Researcher: The target is TraM, a transcriptional repressor from Phyllobacterium: MKRNKAGWNMCEFEIPDESNDKIDRMRFASMSKVELEPYVIEAIREHRRLLESDQVVYEEWESASVDPDIPLDQIERLEAECLSRQEKTAAQQDALSDLLDLLGYIPKVLEDRSEEVNRAQEDRDLS

The starting design is a 63-residue minibinder: MSEEERRLRRFLRFYFRQRAKGMTAAEFAKWYATLSELNGLSPAVDRLAVEVFREVKAEEAAQ

Modelled complex:
């Protein structure tokens, strides 16, 4: 794993309301590419953070699964968390795919070397 | 293969069992190409991902 973001969870919950999604899609569909691109870039960054977190939780579950001292119910809770997180990541990726279809290309989102330095203390804005 | 690659292989197997369940090879290729580009994955990782997908499909066929 090359990205070692801290364990700060994204507490932002997704809103499953279909009417909000339809309104957002219509609004995004009316945007120019210059207006839309920043939203897509942020969604790509979020996608990367979600996948990195998913791998961390998976590795915790994998490690627990081979440790004879870990209770079975704790192992089962970690597995359920893996599956729940991956469903959320997949839904976010599907929403991101819709935005990419509107934008018409995948913008370049560089891995930021200065953010790597800030990552040692980063609980802030970027990442 | 490095330990990092072994960890990634195991994670991808778990992930593809869920997310790529029931996909054809064509559907997987399209879906995975976007995933790879979004995350800047290397060609070596892409080859590993194809291997893992084939393993997952073989497991599905055996069930």
């Amino acid at each position: 794993m090359k990205r070692n973001k801290a364990g700060w969870n994204m507490c932002e919950f997704e809103i499953p309301d279909e009417s909000n999604d339809k309104i957002d899609r219509m609004r995004f569909a009316s945007m120019s590419k210059v207006e839309l691109e920043p939203y897509v870039i942020e969604a790509i960054r979020e996608h990367r953070r979600l996948l990195e977190s998913d791998q961390v939780v998976y590795e915790e579950w994998e490690s627990a699964s081979v440790d004879p001292d870990i209770p079975l119910d704790q192992i089962e809770r970690l597995e359920a968390e893996c599956l729940s997180r991956q469903e959320k990541t997949a839904a976010q990726q599907d929403a991101l795919s819709d935005l990419l279809d509107l934008l018409g290309y995948i913008p370049k989102v560089l891995e930021d070397r200065s953010e790597e330095v800030n990552r040692a203390q980063e609980d802030r804005d970027l990442s | 293969m490095s330990e990092e690659e072994r960890r990634l292989r195991r994670f991808l197997r778990f992930y593809f069992r869920q997310r790529a369940k029931g996909m054809t090879a064509a559907e997987f290729a399209k879906w995975y190409a976007t995933l790879s580009e979004l995350n800047g994955l290397s060609p070596a990782v892409d080859r590993l991902a194809v291997e893992v997908f084939r393993e997952v499909k073989a497991e599905e066929a055996a069930q």

Where do they meet?

Modeller: On a mostly helical face of TraM. The binder's first helix lies along target L51, Y58 and Q86, with salt bridges to target E62 and D94. Its second helix reaches target I44, H47, L96 and the loop residue I106. All structures here are computed, and each effect is judged from a model's assessment of the interface, not from a measurement.

Researcher: What does Y15->N do in the binder's first helix?

Modeller: It is expected to hurt. The tyrosine lies against target L51 and Q86, whereas asparagine reaches only Q86, and binder R10 also slips off target Y58. The short amide probably leaves the leucine less well covered.

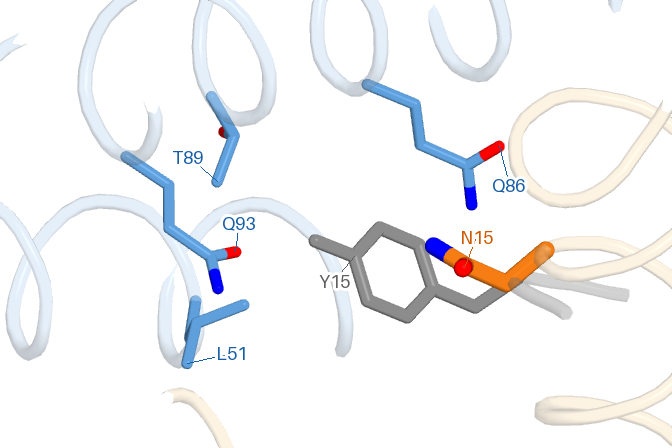
Y15->N near target L51, Q86, T89 and Q93, with the old side chain gray, the new one orange and target residues blue. The close-ups each come from a single predicted structure, whose polar contacts are dashed; the text counts only contacts that most of the models share.

Researcher: And L12->R, in the same helix?

Modeller: This design is expected to be a much weaker binder, and the model cannot place it with confidence. Binder L12 has no lasting contact with TraM, so lost contacts offer no explanation. The leucine may support the binder's own fold, which a charged side chain could disturb.

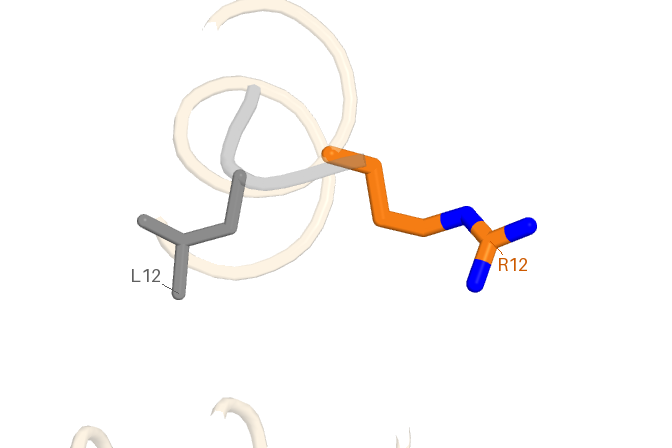
L12->R, with the variant laid onto the earlier pose and no target residue close enough to draw.

Researcher: What about E4->D/L35->A, one swap in each helix?

Modeller: The pair is predicted to be deleterious. Neither acid at binder position 4 holds on to the target. Binder L35 grazes target H47, L51 and Q93, while alanine brushes only Q93, and the binder shifts. Lost bulk at 35 is a plausible cause, but the two swaps cannot be separated.

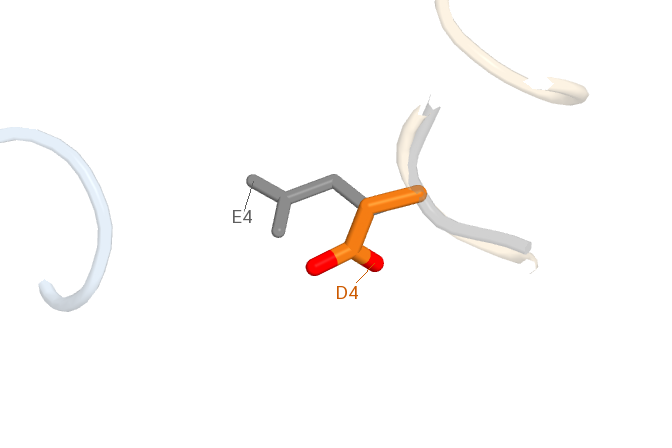
E4->D, with the old binder laid onto the new pose and no target residue close enough to draw.

Researcher: How does N39->E fare in the second helix?

Modeller: It is expected to hurt badly. Glutamate keeps the asparagine's hydrogen bond to target H47 and adds contact with R48 and L51, but binder L38 loses its packing against target H47 and L96. The longer, charged side chain seems to make its contacts at its neighbour's expense.

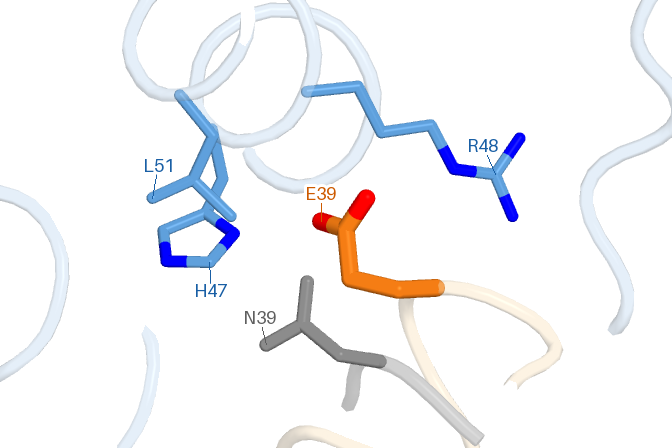
N39->E beside target H47, R48 and L51.

Researcher: Suppose the swap is F11->A.

Modeller: That gives what is expected to be a far weaker binder. The phenyl ring rests on target D54, Q55 and Y58, and alanine retains only Y58, with a backbone hydrogen bond. The binder moves, its R10 stops packing on target Y58 and E62, and its Y15 leaves target L51. The ring appears to seat this stretch of helix.

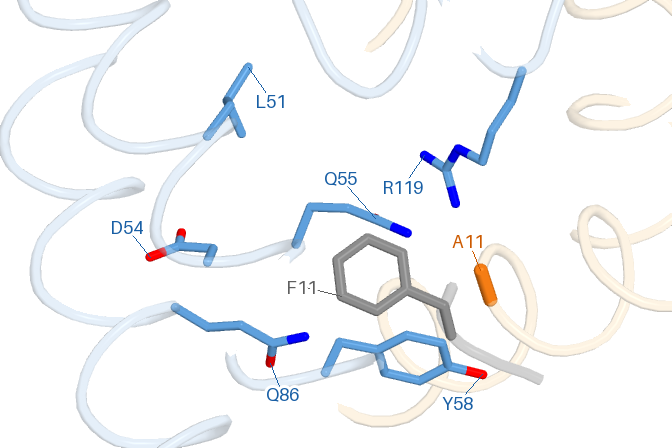
F11->A among target L51, D54, Q55, Y58, Q86 and R119.

Researcher: What happens with R7->E?

Modeller: The swap is predicted to be deleterious. Binder R7 lies against target E59, so glutamate puts two negative charges close together. Their repulsion may explain why the pose changes and binder R10 loses its packing on target Y58.

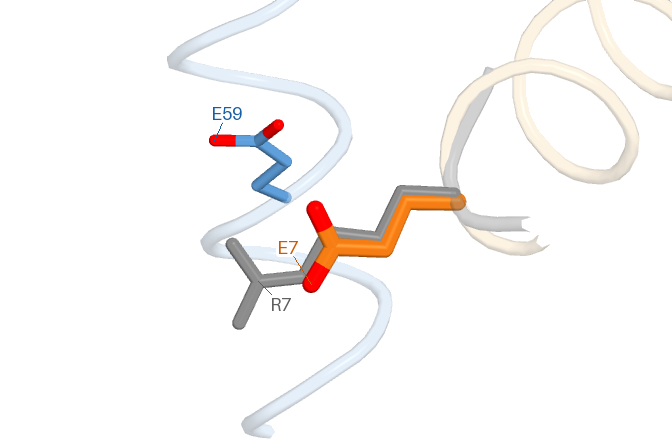
R7->E near target E59, with the old binder laid onto the new pose.

Researcher: And F11->I?

Modeller: It is predicted to be strongly deleterious. Isoleucine keeps target Y58 but gives up D54 and Q55, and the binder again shifts. Being hydrophobic is evidently not enough, perhaps because a branched side chain cannot span the surface that a flat ring covers.

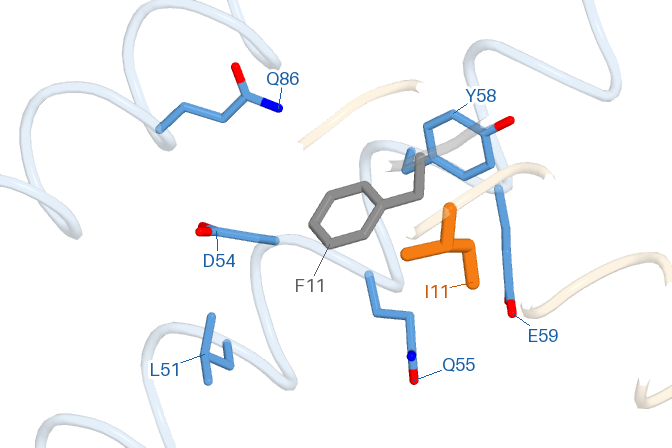
F11->I among target L51, D54, Q55, Y58, E59 and Q86.

Researcher: How about F11->Y/L35->A?

Modeller: Together they are expected to hurt. Tyrosine holds target Q55 and Y58 but not D54, and alanine again only skims Q93. Binder W31 gains a backbone hydrogen bond with target Q93, while binder R10, Y15 and L38 lose packing on target Y58, L51 and H47, respectively. Both designs containing L35->A fall behind, so the blame cannot be pinned on the tyrosine.

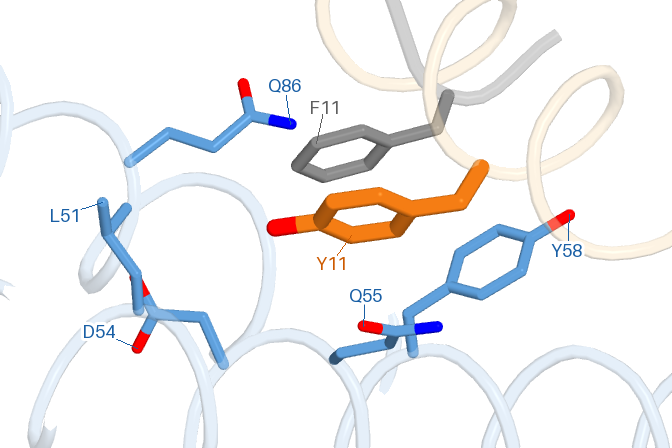
F11->Y among target L51, D54, Q55, Y58 and Q86.

Researcher: What does W31->F do in the second helix?

Modeller: This design is expected to be a much stronger binder, and it becomes the parent sequence. Either ring only brushes target Q93, so direct contact does not account for the gain. Elsewhere, binder Y15 and R19 both form hydrogen bonds to Q93, and Y15 leaves target Q86. A smaller side chain may let the helices settle better around Q93.

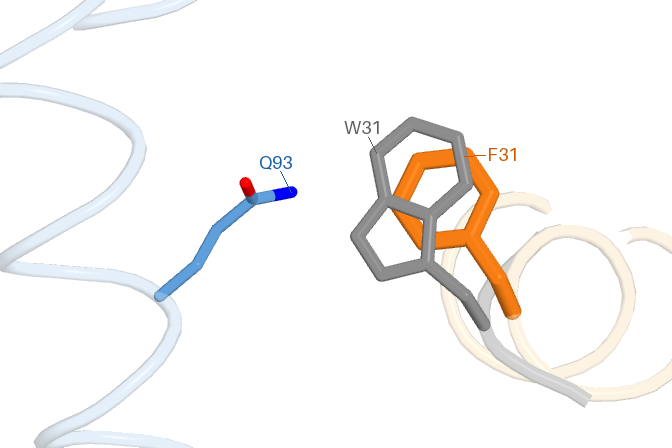
W31->F beside target Q93.

Researcher: On that parent sequence, what about L8->E/Y15->E?

Modeller: The pair is predicted to be neutral and is not kept. Binder position 8 just grazes target Q55 either way. At 15, glutamate trades target L51 and Q93 for packing and a hydrogen bond with Q86, although it sits near the like charge of D54. Binder R19 also loses target Q93. In possible compensation, binder F11 picks up target L51, binder Q18 meets target Q86, and binder K30 forms a salt bridge with target D101.

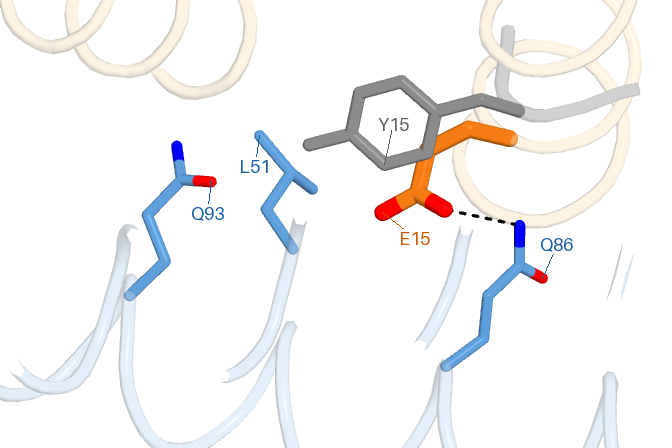
Y15->E near target L51, Q86 and Q93.

Researcher: And Q18->V/R19->Q, further along the first helix?

Modeller: The result is expected to be a weaker binder. Position 18 moves from target L83 to Q86. Glutamine at 19 keeps target A90 and bonds to the backbone of Q86, but loses the arginine's hydrogen bond to Q93 and salt bridge with D94. A new backbone hydrogen bond from binder F14 to target Q86 apparently does not make up the difference. Either swap could be responsible.

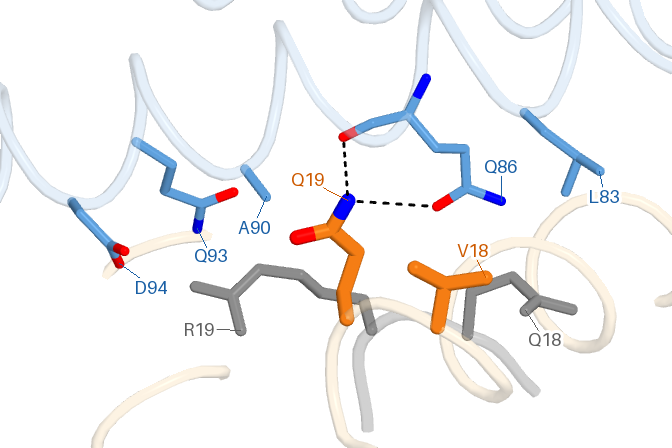
Q18->V/R19->Q near target L83, Q86, A90, Q93 and D94.

Researcher: What comes of R9->L/T34->I?

Modeller: These swaps are expected to help, and both join W31->F in the parent sequence. Binder position 9 makes no stable target contact before or after. T34 hardly reaches target I106, whereas the larger isoleucine packs against Q93 and S97. Binder F11 gains target L51, and binder Y15 and R19 trade their bonds to target Q93 for contacts with Q86, with R19 also releasing target D94. The new packing at 34 is the more visible explanation, though leucine at 9 could contribute by stabilizing the helix.

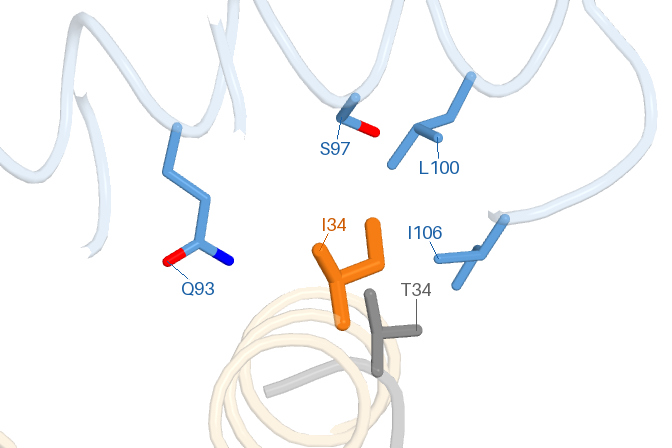
T34->I near target Q93, S97, L100 and I106.

Researcher: From there, how does F31->L do?

Modeller: It is predicted to be neutral, so phenylalanine stays. In this parent sequence, binder F31 packs against target Q93 and makes a backbone hydrogen bond with it, while leucine only skims it. Binder I34 and L35 lose some packing, but binder Y15 regains target Q93 and binder R19 returns from target Q86 to D94. An aromatic ring seems optional at 31.

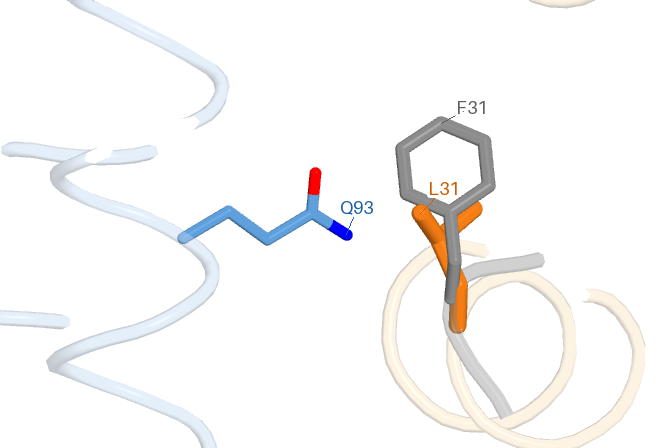
F31->L beside target Q93.

Researcher: And Q18->E/R19->K?

Modeller: No real change is expected, and the pair is not carried forward. Glutamate rests on target L83 as glutamine does. Lysine keeps target A90 but drops the hydrogen bond to the Q86 backbone, which suggests that this bond is dispensable.

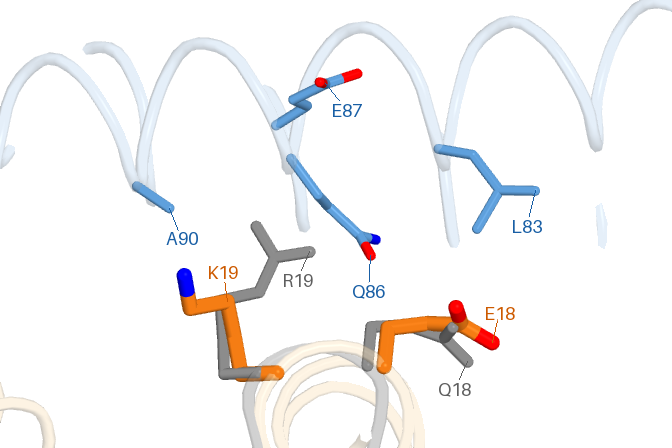
Q18->E/R19->K near target L83, Q86, E87 and A90.

Researcher: What about L38->W in the second helix?

Modeller: It is expected to hurt a great deal. Tryptophan keeps the leucine's contacts with target I44, H47, R48 and L96 and adds L100 and I106. However, binder N39 loses its hydrogen bond to target H47, and binder R19 its bond to target Q86. The large ring may touch more of the target while preventing the rest of the binder from seating properly.

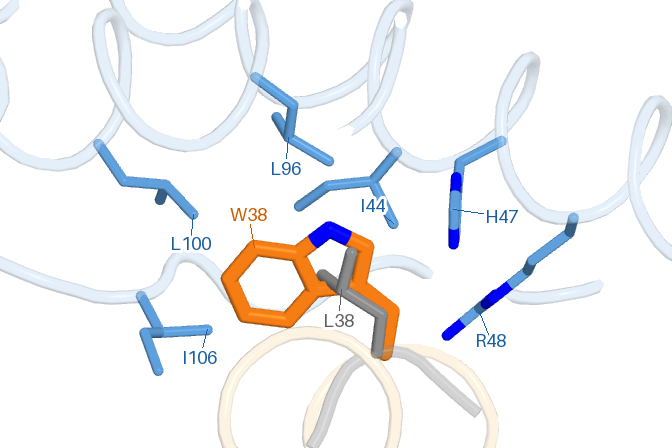
L38->W among target I44, H47, R48, L96, L100 and I106.

Researcher: What does R10->S do?

Modeller: It is predicted to be neutral, and the parent sequence keeps its arginine. The packing and salt bridge with target E62 give way to hydrogen bonds with Y58 and E62. A small polar side chain appears to serve about as well as a positive charge.

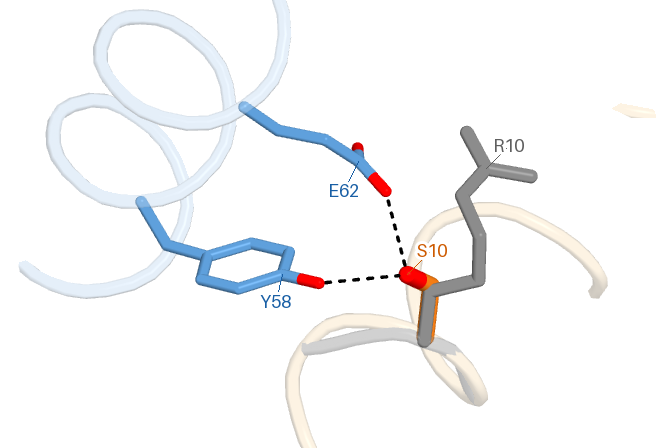
R10->S beside target Y58 and E62.

Researcher: How does L35->I compare?

Modeller: It is expected to bind about as well as the parent sequence, which stays unchanged. Isoleucine keeps target L51 and adds H47. Around it, binder F31 loses its hydrogen bond to target Q93, binder I34 trades Q93 for target L100, and binder Y15 and R19 bond to target Q93 and D94. A hydrophobic side chain of the same size seems to rearrange contacts with no net gain.

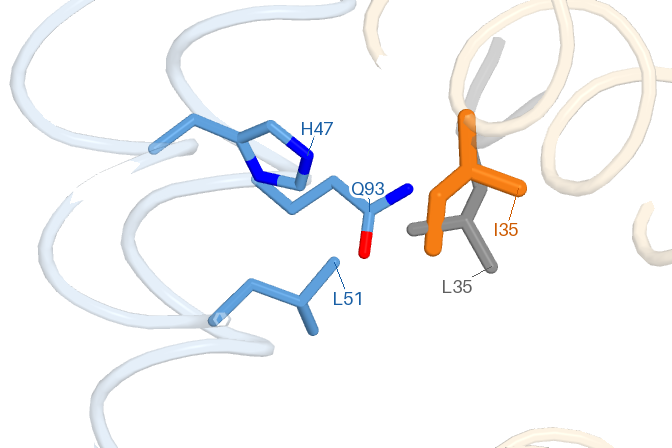
L35->I near target H47, L51 and Q93.

Researcher: And F31->Y?

Modeller: That swap is predicted to be neutral and is not adopted. Tyrosine preserves the packing and backbone hydrogen bond with target Q93, although binder L35 loses target L51. Since phenylalanine, leucine and tyrosine perform alike, the earlier gain at 31 probably comes from removing tryptophan's bulk.

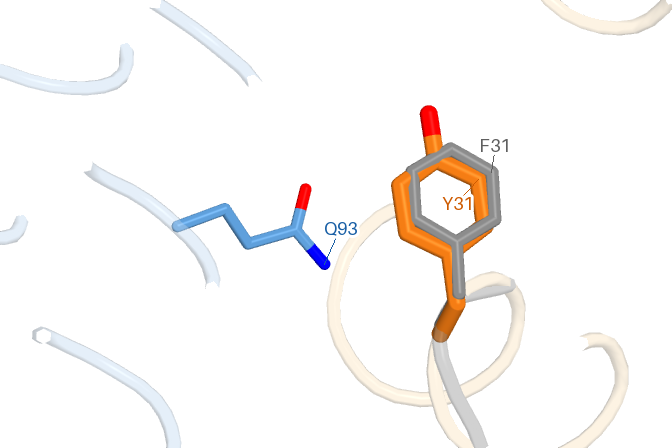
F31->Y beside target Q93.

Researcher: Which design comes out best overall?

Modeller: The one carrying R9->L/W31->F/T34->I: MSEEERRLLRFLRFYFRQRAKGMTAAEFAKFYAILSELNGLSPAVDRLAVEVFREVKAEEAAQ

It is expected to be a much stronger binder than the starting design, and its interface is modelled with confidence.

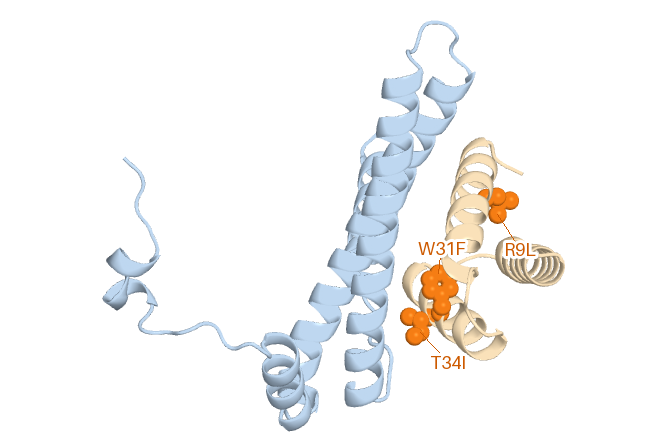
The whole final complex, with the target pale blue, the binder pale orange and side chains that differ from the start as orange spheres.

Researcher: What does this target want from a binder?

Modeller: The predictions favor two well-fitted anchors: phenylalanine at binder position 11, against target L51, D54, Q55 and Y58, and leucine at 38, against target I44, H47 and L96, with N39 alongside bonding to H47. Binder F14 also packs broadly, on target Y58, W61, L83 and Q86, but no swap tests it.

Around target Q93, they favor phenylalanine, leucine or tyrosine over tryptophan at binder position 31, and isoleucine at 34, whose benefit is seen only together with leucine at 9. Leucine or isoleucine suits 35, over target L51. Polar positions are more forgiving: serine is tolerated at 10, as is the glutamate and lysine pair at 18 and 19.

They disfavor an acid at binder position 7, facing target E59, as well as alanine or isoleucine at 11, arginine at 12, asparagine at 15, tryptophan at 38 and glutamate at 39. At those last two positions, extra contacts come with a weaker predicted interface, so a side chain that fits appears to matter more than one that touches more of TraM.